The target is a transcriptional regulator from Acidithiobacillus.

Target sequence: MNILKEARHPLSRRVFARKMGVSAEAVRKWELLLDKGASIPAGRVLPLVRATEYRISPHELRPDLYPDPNWVPFGAETRVKGEML

Starting binder: SEEEEEAEELALELAQEEYDGALKAYRESPEDKKAELEELLRAFVEASRKYYRYQGASPDDEDDEKLKKVAKAYHEARQQLKEALSQ

In silico complex, binder last:
């Protein structure tokens, strides 16, 4: 299943898009990219991670940019793995 | 555009969060280490501002070779600061 669709649950695409300050079409495009195994644009990685409340890691979206699967914002190491809100 | 403004605002928030965390670690460090840590903190902040600014300015850019270079510099500076803090 699409990791972005899963992570934004229970928010609809429209509500999630509003949370991010983008169009619902932009969210749909990112979901389609993930369905194809294509790369999310680099500038959208951390916003998506934050908007999903860290249910997706940056590594899961762009391992070429974030090769460390445990990467978290500096100083947030104990708060991010499913505990950061 | 409004989408670009919101992307820049989020990038600034993320950069500020990281700056605050790094500054707190620096302030809590031993006084005899502060000169070295200050140099590494400055390098990290500069690399972080560049990285987050580039992401926010062109968030949908598909050609991200320049962003990859900035990301590499960011991760190197971040790692150097983290290693120094853990001494």
């Amino acid at each position: 299943m699409n990791i972005l669709k899963e992570a934004r649950h229970p928010l609809s695409r429209r509500v999630f898009a509003r949370k991010m300050g983008v169009s619902a079409e932009a969210v749909r495009k990112w979901e389609l990219l993930l369905d194809k195994g294509a790369s999310i644009p680099a500038g959208r990685v951390l916003p998506l991670v934050r908007a999903t409340e860290y249910r997706i890691s940056p590594h899961e979206l762009r391992p070429d940019l974030y090769p460390d699967p445990n990467w978290v914002p500096f100083g947030a190491e104990t708060r991010v793995k499913g505990e950061m809100l | 555009s409004e989408e670009e403004e919101e992307a820049e605002e989020l990038a600034l928030e993320l950069a500020q969060e990281e700056y605050d965390g790094a500054l707190k670690a620096y302030r809590e460090s031993p006084e005899d280490k502060k000169a070295e840590l200050e140099e590494l903190l400055r390098a990290f902040v500069e690399a972080s501002r560049k990285y987050y600014r580039y992401q926010g300015a062109s968030p949908d850019d598909e050609d991200d070779e320049k962003l990859k270079k900035v990301a590499k510099a960011y991760h190197e500076a971040r790692q150097q600061l983290k290693e120094a803090l853990s001494q």

All structures and binding changes here are a computer model's predictions, not measurements.

## Mutant 1: E18D

Is E18D good or bad for binding?

Prediction: Bad. E18, in the binder's first helix, rests against target P73 and F74 and hydrogen-bonds to the F74 backbone. Aspartate is one carbon shorter and may not reach as well, though its modelled placement is too uncertain to tell.

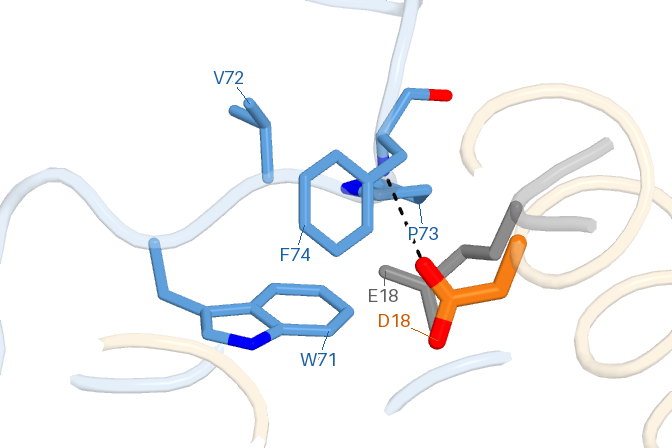
E18D beside target W71, V72, P73 and F74, with the old side chain gray, the new one orange and target residues blue. The close-ups each come from a single predicted structure, whose polar contacts are dashed; the text follows the consensus of the predictions, so the two can differ.

## Mutant 2: D60W

What does D60W do to binding?

Prediction: Nothing. The binder's loop gives up a salt bridge to target R44, and tryptophan finds no lasting contact. Binder E3 pairs with R44 instead, which may compensate. The parent sequence stays.

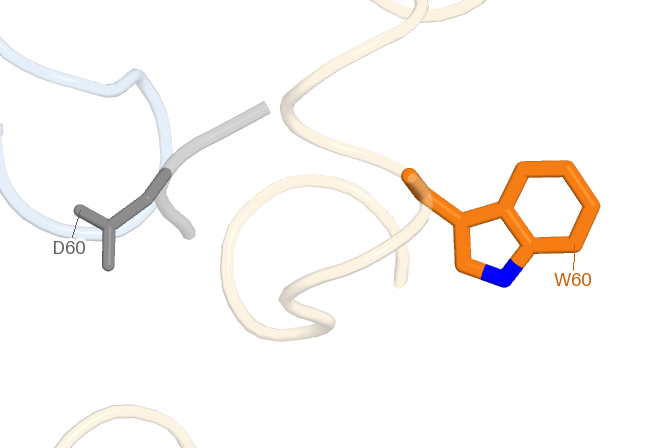
D60W, with the old binder laid onto the new pose and no target residue near enough to draw.

## Mutant 3: Q55L

Would I regret ordering Q55L?

Prediction: No, it improves binding. In the binder's second helix, glutamine touches target G43 and hydrogen-bonds to Y66. Leucine gives up that bond but covers both A42 and G43, a small nonpolar patch that probably favors a hydrocarbon partner. This mutant becomes the parent sequence.

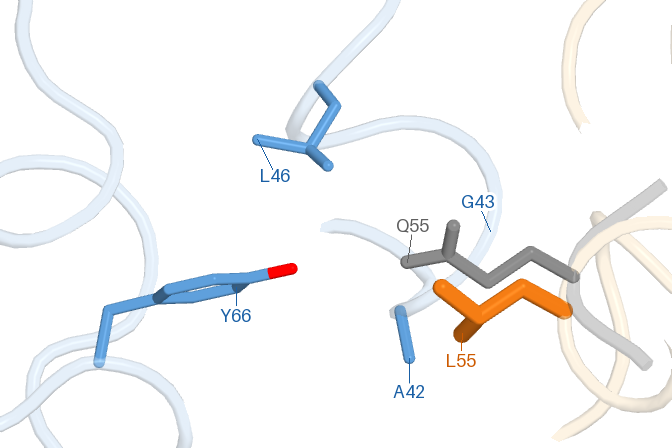
Q55L with target A42, G43, L46 and Y66.

## Mutant 4: L55F+L67I

Does L55F+L67I tend to improve or spoil binding?

Prediction: It tends to spoil it. Phenylalanine adds target L46 to its contacts, while isoleucine, in the third helix, keeps A42 and L65. However, binder P59 loses its hold on target G43, and binder E3 its bond to the S23 backbone. The larger ring may shift the fit, but either mutation could be responsible.

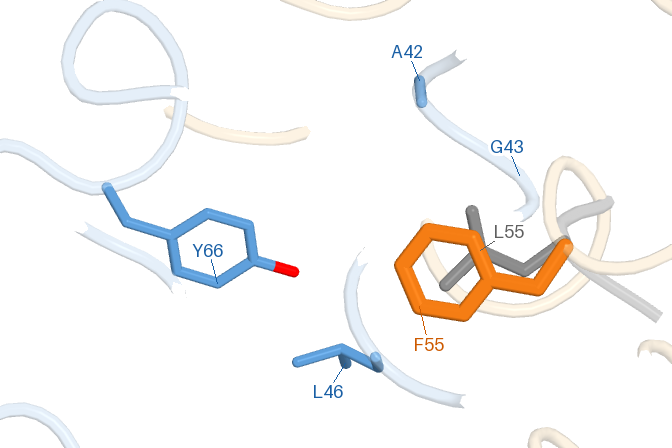
L55F with target A42, G43, L46 and Y66.

## Mutant 5: Y51L

What happens to binding with Y51L?

Prediction: It likely stays put. The second helix loses a hydrogen bond to target Y66, and leucine makes no stable contact. That bond may matter little, or a new one between binder Y74 and target W71 may offset it. The mutation is not kept.

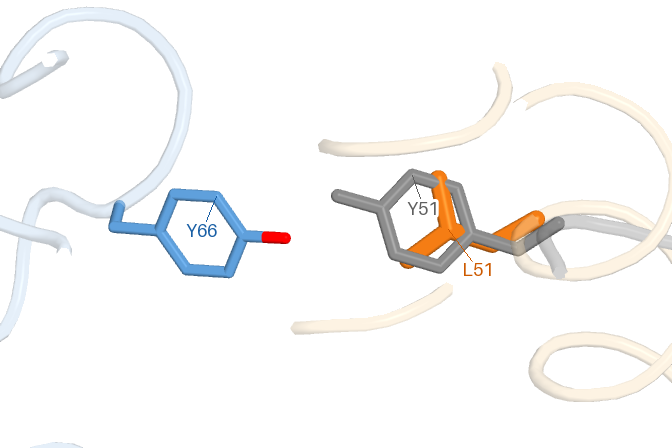
Y51L with target Y66.

## Mutant 6: P59E+H75S

Which binds more tightly, P59E+H75S or the parent sequence?

Prediction: The parent, by far. Binder P59 lies against target G43 and R44, with a backbone hydrogen bond to G43, whereas glutamate only grazes P41. In the third helix, serine trades histidine's contact with target Y66 and bond to the L65 backbone for contact with P67. Binder E18 also loses its bond to target F74, so the damage is hard to assign.

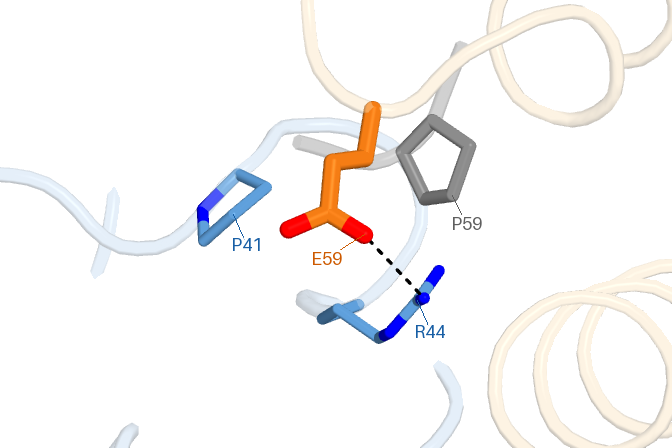
P59E with target P41 and R44, the old binder laid onto the new pose.

## Mutant 7: Y52F+P59Q

Good or bad for binding: Y52F+P59Q?

Prediction: Bad. Binder position 52 still meets target L46 without its hydroxyl, but glutamine at 59 merely brushes P41, and binder E3 leaves target V22 and S23. Proline's rigid ring may hold the loop against G43 and R44, although neither proline replacement is tested alone.

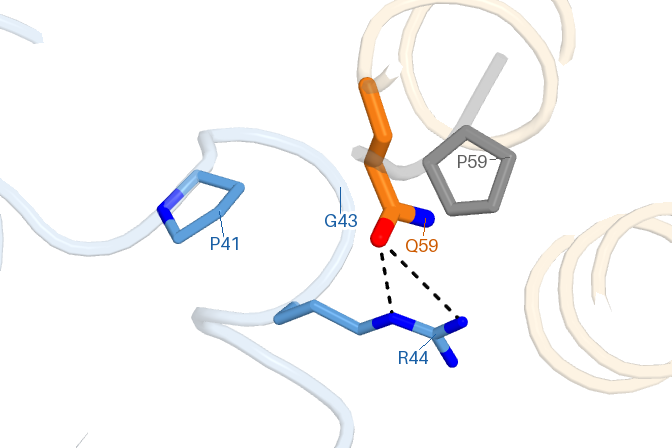
P59Q with target P41, G43 and R44.

## Mutant 8: D61Y+R78L

What verdict describes the effect of D61Y+R78L on binding?

Prediction: Decline. Binder loop position 61 hardly reaches target P41 with either residue. At 78, in the third helix, leucine keeps contact with target W71 and F74 but cannot make arginine's hydrogen bond to the V72 backbone. That loss is a plausible cause, though D61Y may contribute.

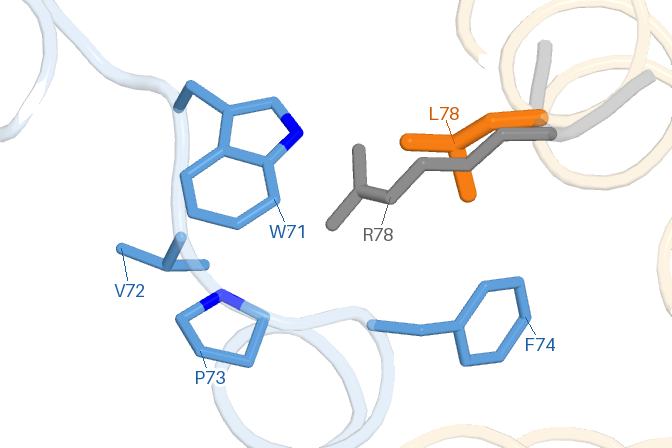
R78L with target W71, V72, P73 and F74.

## Mutant 9: E18I

Is E18I an order I'd regret?

Prediction: Probably; binding gets much worse. Isoleucine cannot hydrogen-bond to the target's F74 backbone, and it also loses glutamate's packing against P73 and F74. The site seems to need both length and a polar tip.

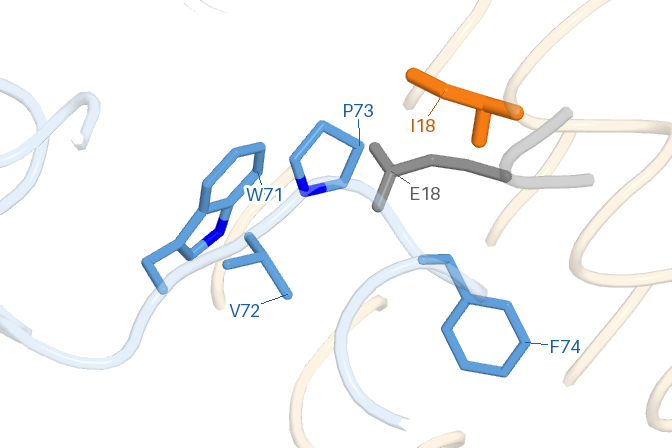
E18I with target W71, V72, P73 and F74.

## Mutant 10: E18D

Could you tell me whether E18D improves or spoils binding now that the parent carries Q55L?

Prediction: It tends to spoil it. Aspartate keeps target P73 and the bond to the F74 backbone, but no longer packs against F74. The hydrogen bond alone appears insufficient.

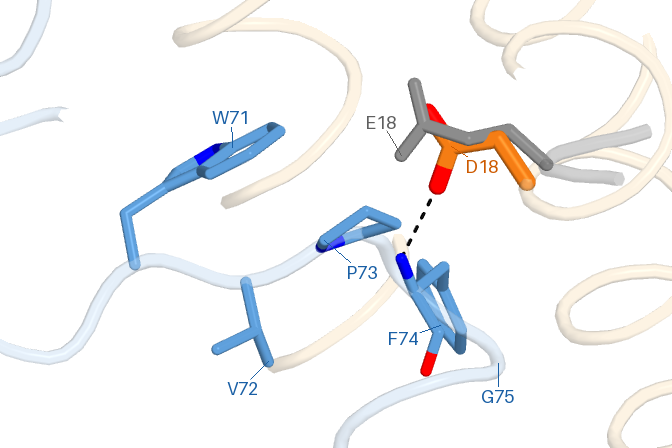
E18D with target W71, V72, P73, F74 and G75.

## Mutant 11: L14F

What happens to binding with L14F?

Prediction: It likely goes up. In the parent's first helix, leucine touches only target L46, while phenylalanine spans L46, P47 and R50. The broad ring probably covers more of this helical surface, including the hydrocarbon stretch of the arginine. L14F joins the parent sequence.

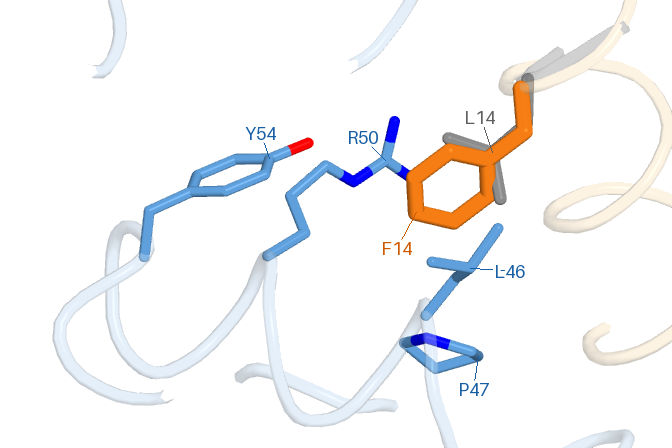
L14F with target L46, P47, R50 and Y54.

## Mutant 12: F44V

Between F44V and the parent sequence, which is the tighter binder?

Prediction: The parent, by a wide margin. From the second helix, binder F44 presses against target F74, which the smaller valine fails to reach. Binder L85 loses its F74 contact too, as does E18 its backbone bond, suggesting that F44 supports the whole pocket around that ring.

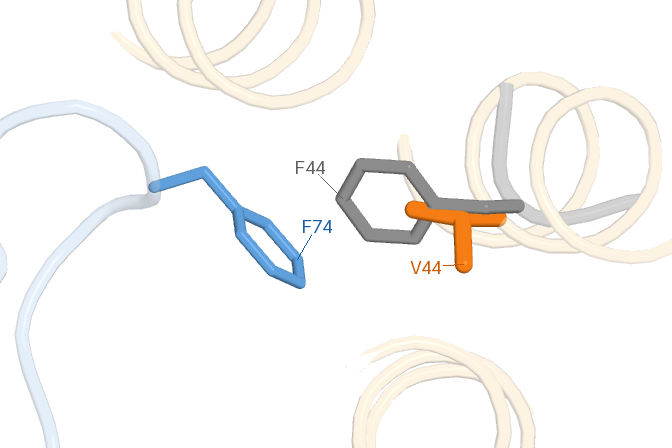
F44V with target F74.

## Mutant 13: L10Q+K68R

Is L10Q+K68R good or bad for binding?

Prediction: Good. At position 10 in the first helix, glutamine keeps target P47, drops R50 and adds a hydrogen bond to the M20 backbone. In the third helix, arginine replaces a lysine with no stable contact and sits near the like-charged target R62. The new bond is the likelier benefit, but neither mutation is tested separately. Both enter the parent sequence.

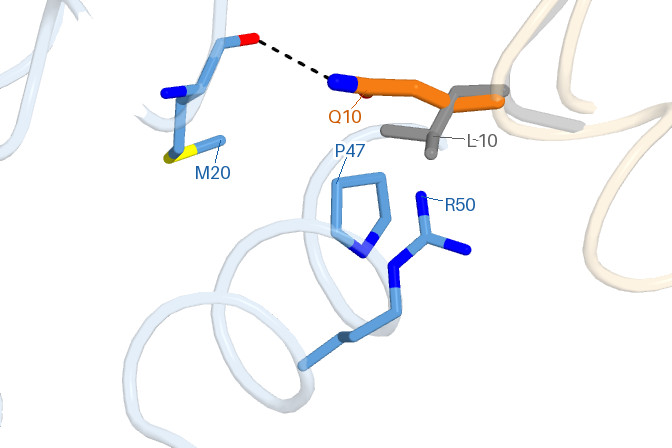
L10Q with target M20, P47 and R50.

## Mutant 14: Y51M

What change in binding does Y51M bring?

Prediction: None. Methionine replaces the hydrogen bond to target Y66 with nonpolar contact. Together with Y51L, this suggests that the binder's tyrosine hydroxyl is dispensable. The parent is unchanged.

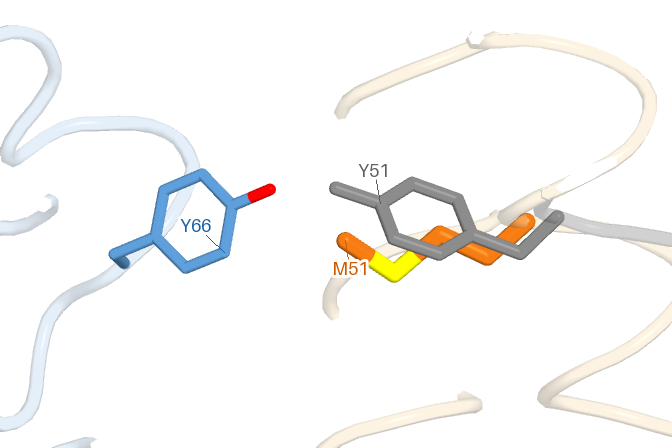
Y51M with target Y66.

## Mutant 15: E18D+Y19I

Would I be sorry to have ordered E18D+Y19I?

Prediction: Probably; binding gets worse. Aspartate bonds to the target's F74 backbone but loses the packing against P73 and F74. Binder position 19 has no lasting target contact before or after, and the earlier single mutants point to E18D as the likely cause.

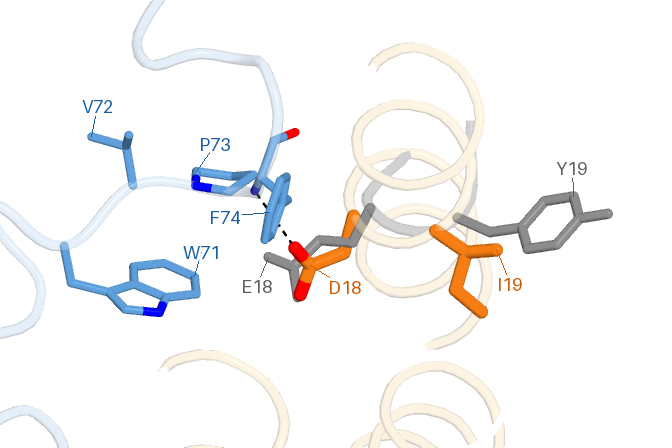
E18D+Y19I with target W71, V72, P73 and F74.

## Mutant 16: A7S

Does A7S tend to help or harm binding?

Prediction: It seems to do neither. Both small residues, in the binder's first helix, only skim target R44, and serine's hydroxyl gains no bond to the target. Alanine stays.

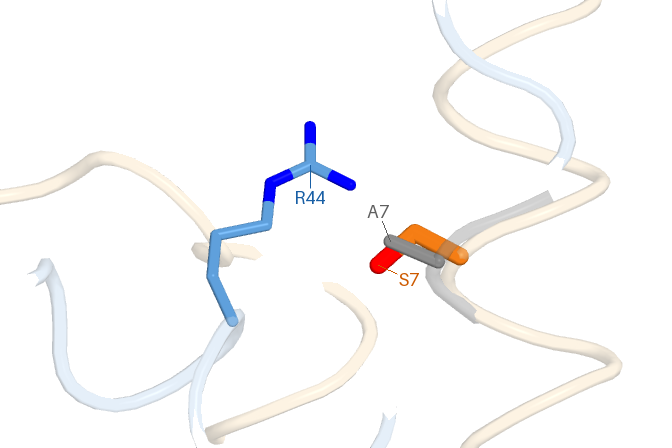
A7S with target R44.

## Mutant 17: E18D

What happens to binding with E18D in the current parent sequence?

Prediction: It likely goes down. The bond to the target's F74 backbone survives, but the packing against P73 and F74 is lost. Once more, the shorter side chain seems unable to provide both.

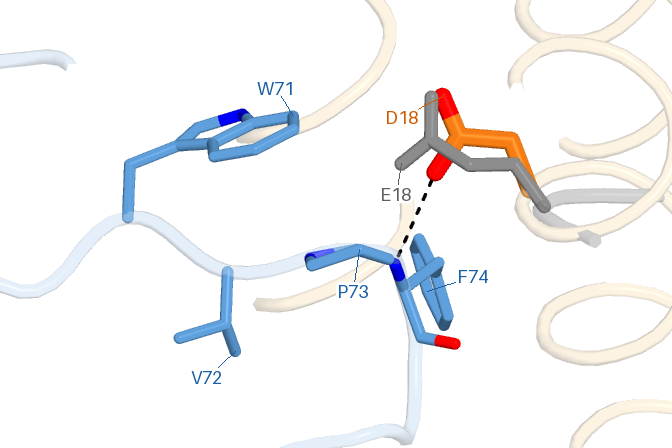
E18D with target W71, V72, P73 and F74.

## What the target wants

The best design carries L10Q+L14F+Q55L+K68R. It is predicted to bind far better than the start, with a confidently modelled interface.

Final binder: SEEEEEAEEQALEFAQEEYDGALKAYRESPEDKKAELEELLRAFVEASRKYYRYLGASPDDEDDEKLRKVAKAYHEARQQLKEALSQ

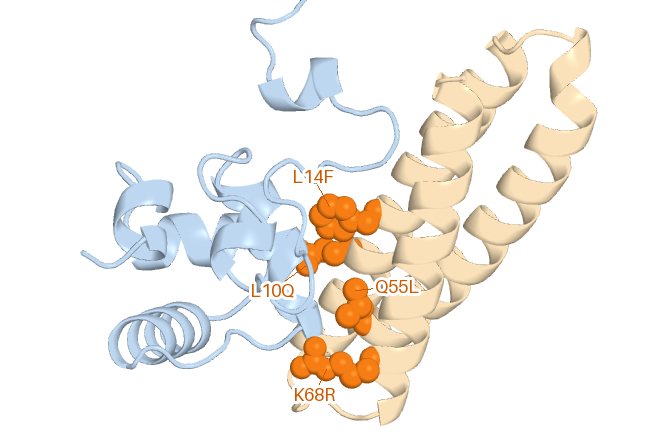
The final complex, with the target pale blue, the binder pale orange and the side chains that differ from the start as orange spheres.

The predictions favor enclosing target F74. Binder position 44 needs a large nonpolar side chain such as phenylalanine, and position 18 a glutamate, long enough to pack while bonding to the backbone. Binder A22, R78, L81, K82 and L85 complete this pocket.

On the target's helical surface, they favor an aromatic ring at binder position 14 against L46, P47 and R50, and leucine at 55 against A42 and G43. Evidence from paired mutations also supports glutamine at 10, proline at 59, histidine at 75 and arginine at 78, all of which bond to the target's backbone. Binder positions 7, 51 and 60 tolerate the replacements tried.

The models argue most clearly against shrinking binder F44 and against shortening E18 or making it nonpolar. More tentatively, they discourage replacing P59 or adding bulk at 55.